Mutational analysis of a minibinder against a viral endonuclease

The target was a viral endonuclease, or possibly one domain of it, with the sequence: MRKEEQKMWDRLKPQMQALGVKYDRVESPATAPDFPDLAYTWGRRHGFIEMKATEIDDKGRLDLRHFTPGQRRWLRNRSPGGATWLLIRVYGPEEMWLVLKGTFAFSVADRPTLLDIEPFTYLTHKGGVTAEWLRQWLLQA

The starting design was a helical minibinder of 91 residues: SDDELYIKYMLETVEDAYKILEKILKRAKKKKKKKLIKKAMKFVKAFIDDIKDAEDSGDEEDYLEIAKEFDEFKNEKMEKMLKKIMALDDD

The two are predicted to dock like this:
Amino acid sequence: MRKEEQKMWDRLKPQMQALGVKYDRVESPATAPDFPDLAYTWGRRHGFIEMKATEIDDKGRLDLRHFTPGQRRWLRNRSPGGATWLLIRVYGPEEMWLVLKGTFAFSVADRPTLLDIEPFTYLTHKGGVTAEWLRQWLLQA
Amino acid sequence: SDDELYIKYMLETVEDAYKILEKILKRAKKKKKKKLIKKAMKFVKAFIDDIKDAEDSGDEEDYLEIAKEFDEFKNEKMEKMLKKIMALDDD
């Protein structure tokens, strides 16, 4: 899962740079184990992104068991102070990206189907991530 | 003011919950599931009205009470409500 999150970041970083977003990747669990993977500033907007990479299993379910209660609590509790997001890359024959507001982090199951998760999804993107897609949600307060 | 910003946040959060319920309702097939969703939507809509009423009153005690109710909604009731709905079989 950690290697797949690095691949996820490798795809995301050039698009963030193209938008001129200021960002910090946070990878040290010793300093704050529940702190999101990415903090960003874009103009006057600040936000935090938890990144999860997964695939659909043979029963049609995503594996989000690495989205821990502590991470869910962090995203939910900090949403009044700034934007908090869950960003999911679903790798497979057709790549898909889902972004969800952190406010509803506890409403997302550990092993949801795509149908289970879709009502909680703020935006979906099919294919590789683009700067235009990021622009649609990064600027949300 | 900070209170005005928090009221805006509370309304956005509860309105987002209402929109999530609408999405679930559009796909629900069984009558039992639809009834539970509609009941939840009624509760959430009443809560939106309660937040607006507290805002309109301008009374600090009304604001503090609605903010406490919102914290209980956000941190406990919303998750339990949505989990119960999503657990109902639609097949």

The site was mostly helical, including target R76, S79 and P80, the stretch from T103 to S107, and that from L115 to F120, with K101 on a strand. The binder faced it with helices 1 and 3. All structures and binding effects described here were computed, and none was measured. Each candidate was compared with the baseline, the best design up to that point.

The first candidate was I24W/K74R/E79R. Binder I24 had rested on target P119, K74 had hydrogen-bonded to the backbone of target R76, and E79 had lain against target F106. With these mutations installed, the binder was predicted to be far inferior. No reliable pose emerged. Tryptophan may have crowded the proline, though the arginines could also have been responsible.

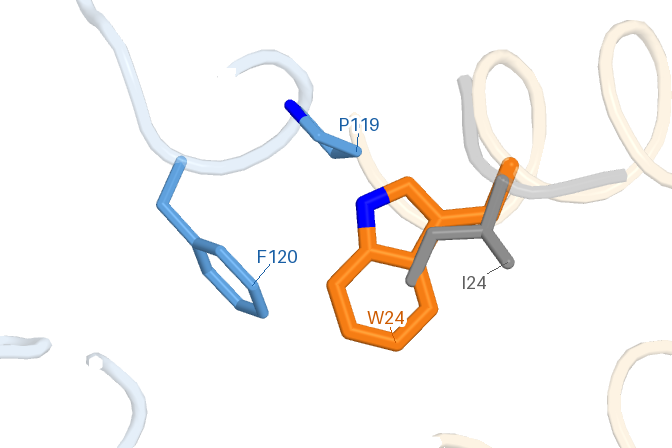
I24W near target P119 and F120, with the variant laid onto the earlier pose; old side chains are gray, new ones orange and target residues blue. Here and below, any dashes link polar atoms that lie close in one sampled model; the text goes by what most predictions agree on, which may be fewer bonds.

T13V/N75Q/E79D/L82F altered the F106 contact and three binder residues that only grazed the target: T13 at T103 and F104, N75 at R76 and N77, and L82 at S107 and F120. Predicted binding was enhanced, and this became the baseline. V13 settled on target T103, Q75 made a backbone hydrogen bond to target R76, and D79 kept the F106 contact. F82 reached target F104, S107 and F120. A larger ring plausibly suited this aromatic patch, although no mutation could be credited alone.

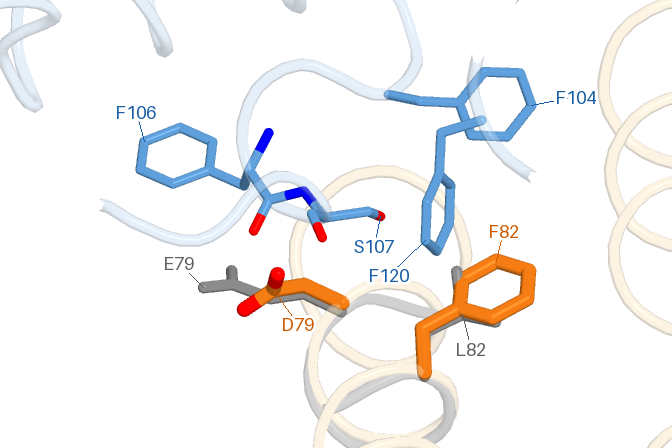
E79D and L82F with target F104, F106, S107 and F120.

In I20L/K74R/Q75G/M78R, the replaced I20 had contacted target F104, P119 and F120, K74 and Q75 had engaged target R76, and M78 had covered F104. When these mutations were introduced, the modelled complex was much weaker. Its pose was uncertain. A charge beside F104, a helix-loosening glycine and a differently branched side chain at position 20 were all possible causes.

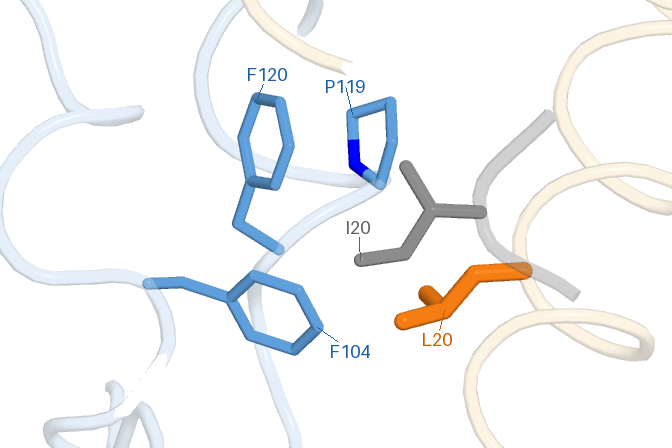
I20L with target F104, P119 and F120.

D3V/R27Y/Q75M/F82H changed the non-contacting D3, the Q75 and F82 just described, and R27, which had formed a salt bridge with target E118 and a hydrogen bond to the L115 backbone. Checked in silico, it looked like a downgrade. The pose shifted: Y27 lost steady contact, M75 only brushed target R76, and H82 met target F106 and hydrogen-bonded to S107. That bond apparently did not repay the lost ionic and aromatic contacts.

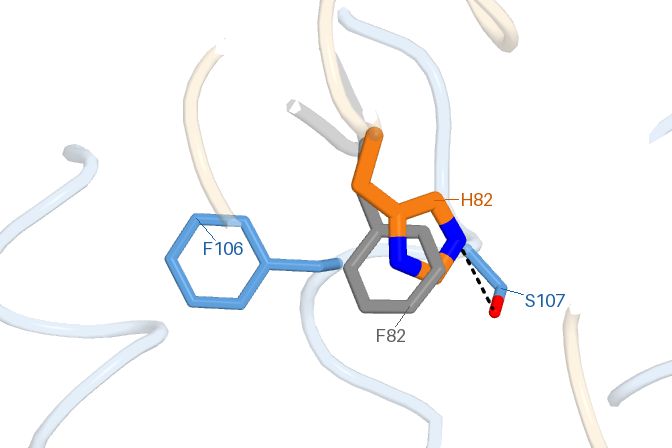
F82H with target F106 and S107, the old binder laid onto the new pose.

A17Q/R27A replaced the same arginine and an alanine at the edge of target F104. Against the baseline, this variant was expected to bind far more weakly. It could not be placed with confidence. Alanine cannot make arginine's polar bonds, and glutamine may have been too large for position 17.

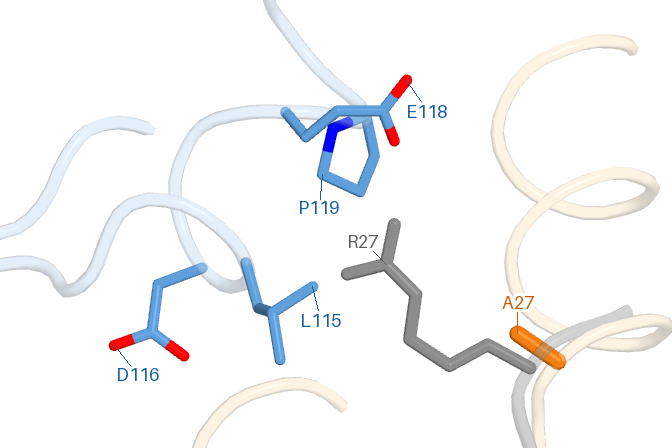
R27A with target L115, D116, E118 and P119.

Binding was next evaluated for Y6Q/Y9R/K74Y. Both tyrosines had leaned on target P80, Y9 and K74 had hydrogen-bonded to target S79, and K74 had also held R76. The mutations hurt predicted binding. Q6 and Y74 disengaged, R9 skimmed the target, and binder E12 lost its salt bridge to target K101. New contacts from binder F70 to P80 and from binder E76 to target R76 seemed not to compensate. Aromatic rings pair well with proline, which may explain the loss.

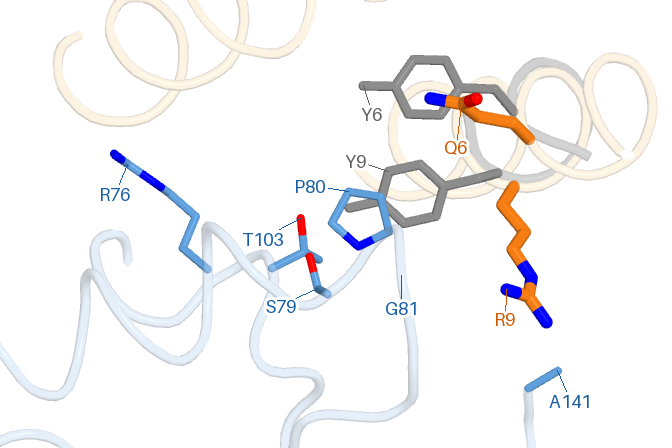
Y9R and Y6Q with target R76, S79, P80, G81, T103 and A141.

V14S/K74V replaced a valine without steady target contact and the lysine bonded to target R76 and S79. With this pair installed, the binder was predicted to be superior, and it became the baseline. S14 made no lasting contact, and V74 lay against target R76 without hydrogen bonds. Those bonds thus appeared dispensable; a small neutral residue may have suited the neighboring arginine better than a long cation.

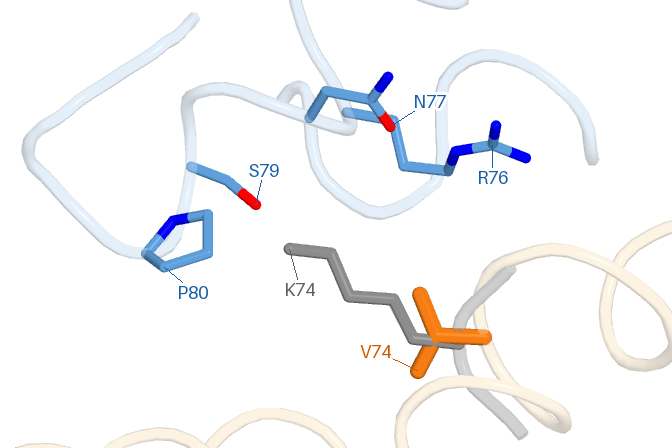
K74V with target R76, N77, S79 and P80.

Y9F/E12K/I20L changed the tyrosine bonded to target S79, the glutamate paired with target K101, and the isoleucine on the nonpolar patch. Computed binding was greatly diminished. No dependable pose resulted. Losing a hydroxyl, placing lysine opposite lysine, or reshaping position 20 could each have contributed.

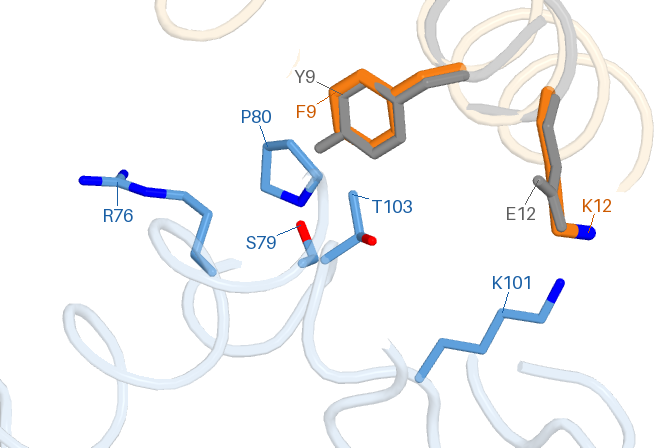
Y9F and E12K with target R76, S79, P80, K101 and T103, the variant laid onto the earlier pose.

K34T/E76N/D90N involved binder residues in helix 2, helix 3 and a loop, none in steady contact with the target. When it was introduced, the modelled complex was tighter, and the mutations were carried forward. The new residues also stayed clear of the target, so contacts did not explain the gain.

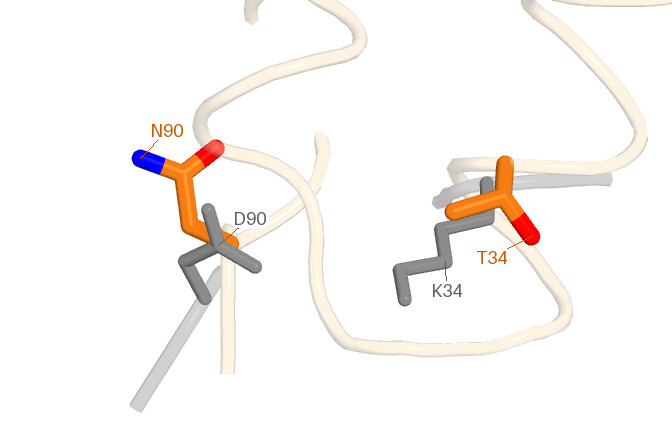
K34T and D90N, with no target residue close enough to be drawn.

Y6H/V13L/A17N/Q75I altered binder residues touching target P80, T103, F104 and R76, respectively. In silico, it looked like a step down. H6 hydrogen-bonded to the P80 backbone, N17 stayed on F104, and L13 and I75 moved to target K101 and N77. Binder Y9 switched to the backbones of target S79 and G82, while V74 left target R76 and F82 left S107. The larger residues at 13 and 17 may have disturbed a close fit.

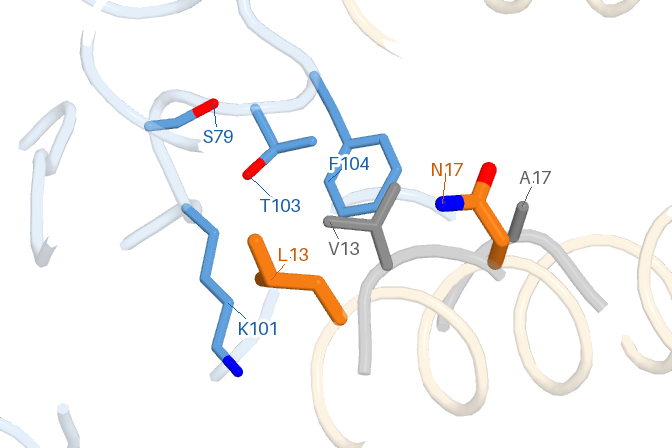
V13L and A17N with target S79, K101, T103 and F104.

D3V/K68A removed two charges that had no persistent target partner. This variant and the baseline were predicted to bind about equally, and the baseline was kept. Neither new residue engaged the target.

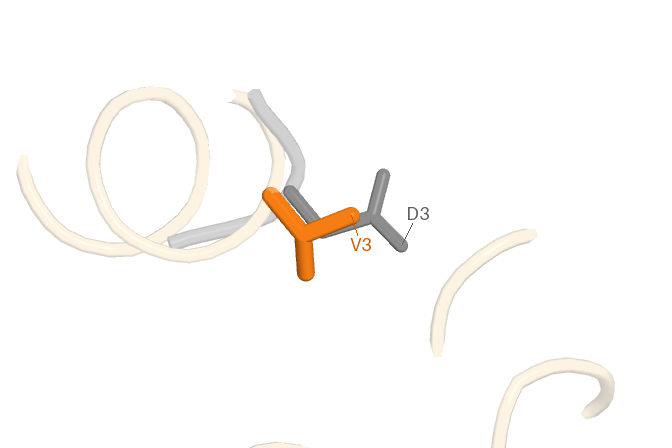
D3V, with no target residue close enough to be drawn.

Binding was also evaluated for A40K/F43K/A46K, at helix 2 positions outside the interface. The mutations neither helped nor hurt predicted binding appreciably and were not retained. The lysines found no steady partner on the target, consistent with that indifference.

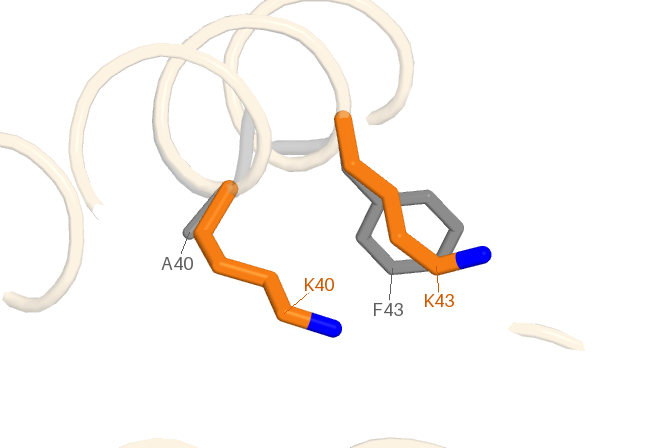
A40K and F43K, with no target residue close enough to be drawn.

E12D/A17P/F82Y changed the partner of target K101 and two residues lying on F104. With these in place, the binder was expected to be much poorer. P17 and Y82 kept their predecessors' contacts, but D12 lost the salt bridge, binder V13 left target T103, and binder M86 left target D116 and F120. Aspartate was perhaps too short, and proline probably distorted helix 1.

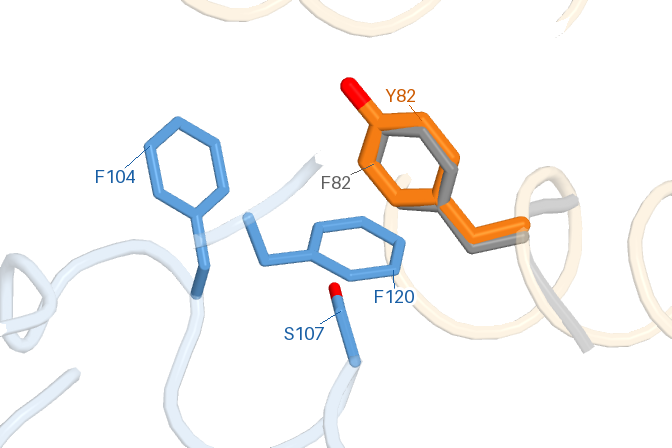
F82Y with target F104, S107 and F120.

E12K/K23A/I24V/R27K replaced both K23 and I24 on target P119, along with the partners of target K101 and E118. Predicted binding fell sharply. A23 and V24 still touched P119, but K12 turned to the backbone of target A141. K27 kept the E118 salt bridge without reaching L115, suggesting that positive charge reproduced only part of arginine's role.

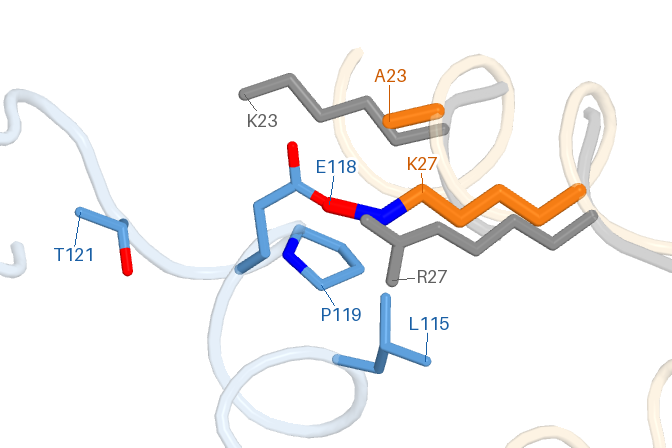
R27K and K23A with target L115, E118, P119 and T121.

K23E/R27M/M78E/F82A changed two binder residues along target L115 to P119 and two on F104. When it was introduced, the computed complex was far weaker. The binder sat differently, with E23 and E78 paired to target R76 and R73, M27 on S107 and F120, and A82 on target P69. Stripping the nonpolar face probably helped dislodge it, and the new salt bridges did not make up for this.

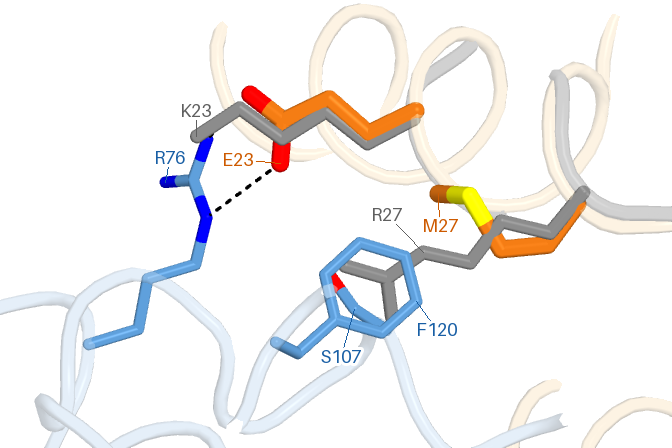
R27M and K23E with target R76, S107 and F120, the old binder laid onto the new pose.

V13A/I20L/R27K/D79I altered contacts with target T103, the F104/P119/F120 patch, L115 and E118, and F106, respectively. Checked in silico, it looked like a severe downgrade. Its placement was unresolved, as with every candidate containing I20L. This hinted that isoleucine's shape mattered, although that mutation was never isolated.

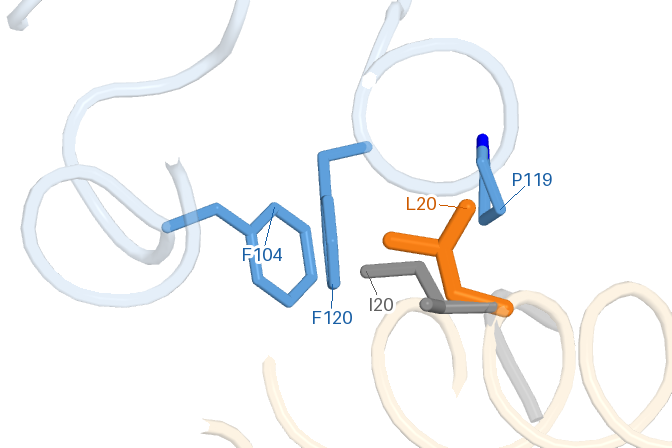
I20L with target F104, P119 and F120.

Y6F/Y9M/A17S/I24L replaced the tyrosines at target S79 and P80, the alanine on F104 and the isoleucine on P119. Relative to the baseline, the variant was predicted to bind much more weakly. M9 touched P80 without the S79 hydrogen bond, F6 and S17 made only glancing contact, and L24 stayed on P119. Several modest losses may have added up.

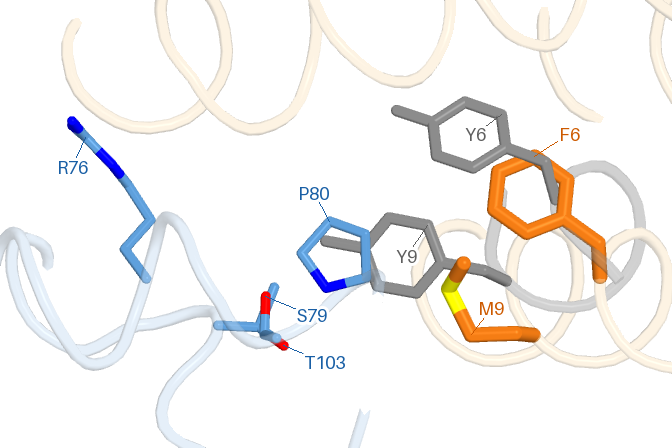
Y9M and Y6F with target R76, S79, P80 and T103.

Binding was evaluated for D16L/I24A, where D16 had paired with target K101 and touched F104, and I24 had covered P119. The mutations badly hurt predicted binding. L16 contacted K101 and F104 without a salt bridge, and A24 scarcely reached P119. Binder Y6 left target P80, although Q75 gained a hydrogen bond to target R76. Lost charge pairing and thinner packing were the likely causes.

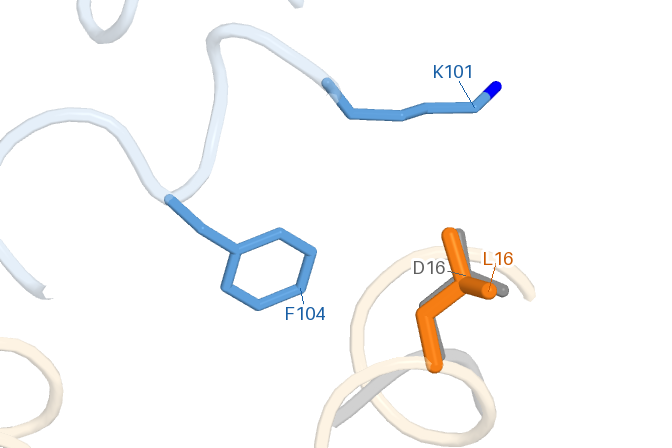
D16L with target K101 and F104.

The best design combined T13V/N75Q/E79D/L82F, V14S/K74V and K34T/E76N/D90N. It had a confidently modelled interface and was predicted to bind far better than the starting design. Its sequence was: SDDELYIKYMLEVSEDAYKILEKILKRAKKKKKTKLIKKAMKFVKAFIDDIKDAEDSGDEEDYLEIAKEFDEFVQNKMDKMFKKIMALDND

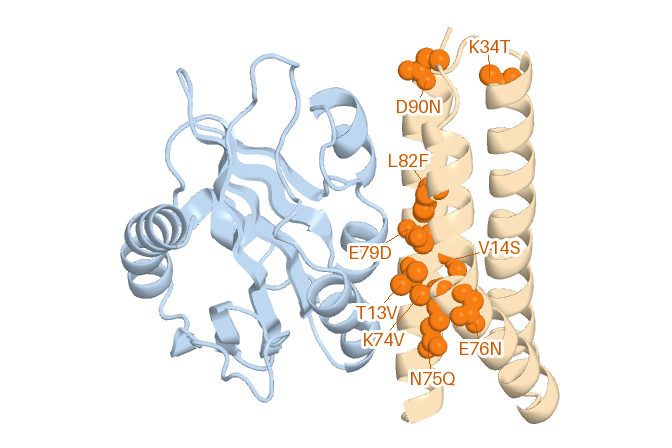
The final complex, with the target pale blue, the binder pale orange and the side chains that differ from the start as orange spheres.

Because mutations came in groups, preferences at single positions remained inferences. The predictions favored a nonpolar center over target F104, P119 and F120, supplied by binder I20, I24, M78, F82 and M86, with a small A17 beside F104 and V13 on T103. Around it they favored arginine at binder position 27 for target L115 and E118, the acidic E12 and D16 for target K101, and tyrosines at 6 and 9 for target S79 and P80. Neutral V74 and Q75 suited target R76, while binder D79 lay on F106 and K23 on P119. The predictions disfavored charges or smaller side chains in the nonpolar center, leucine at 20, anything larger than alanine at 17, and loss of the flanking salt bridges or tyrosines. The tested positions away from the interface were more tolerant.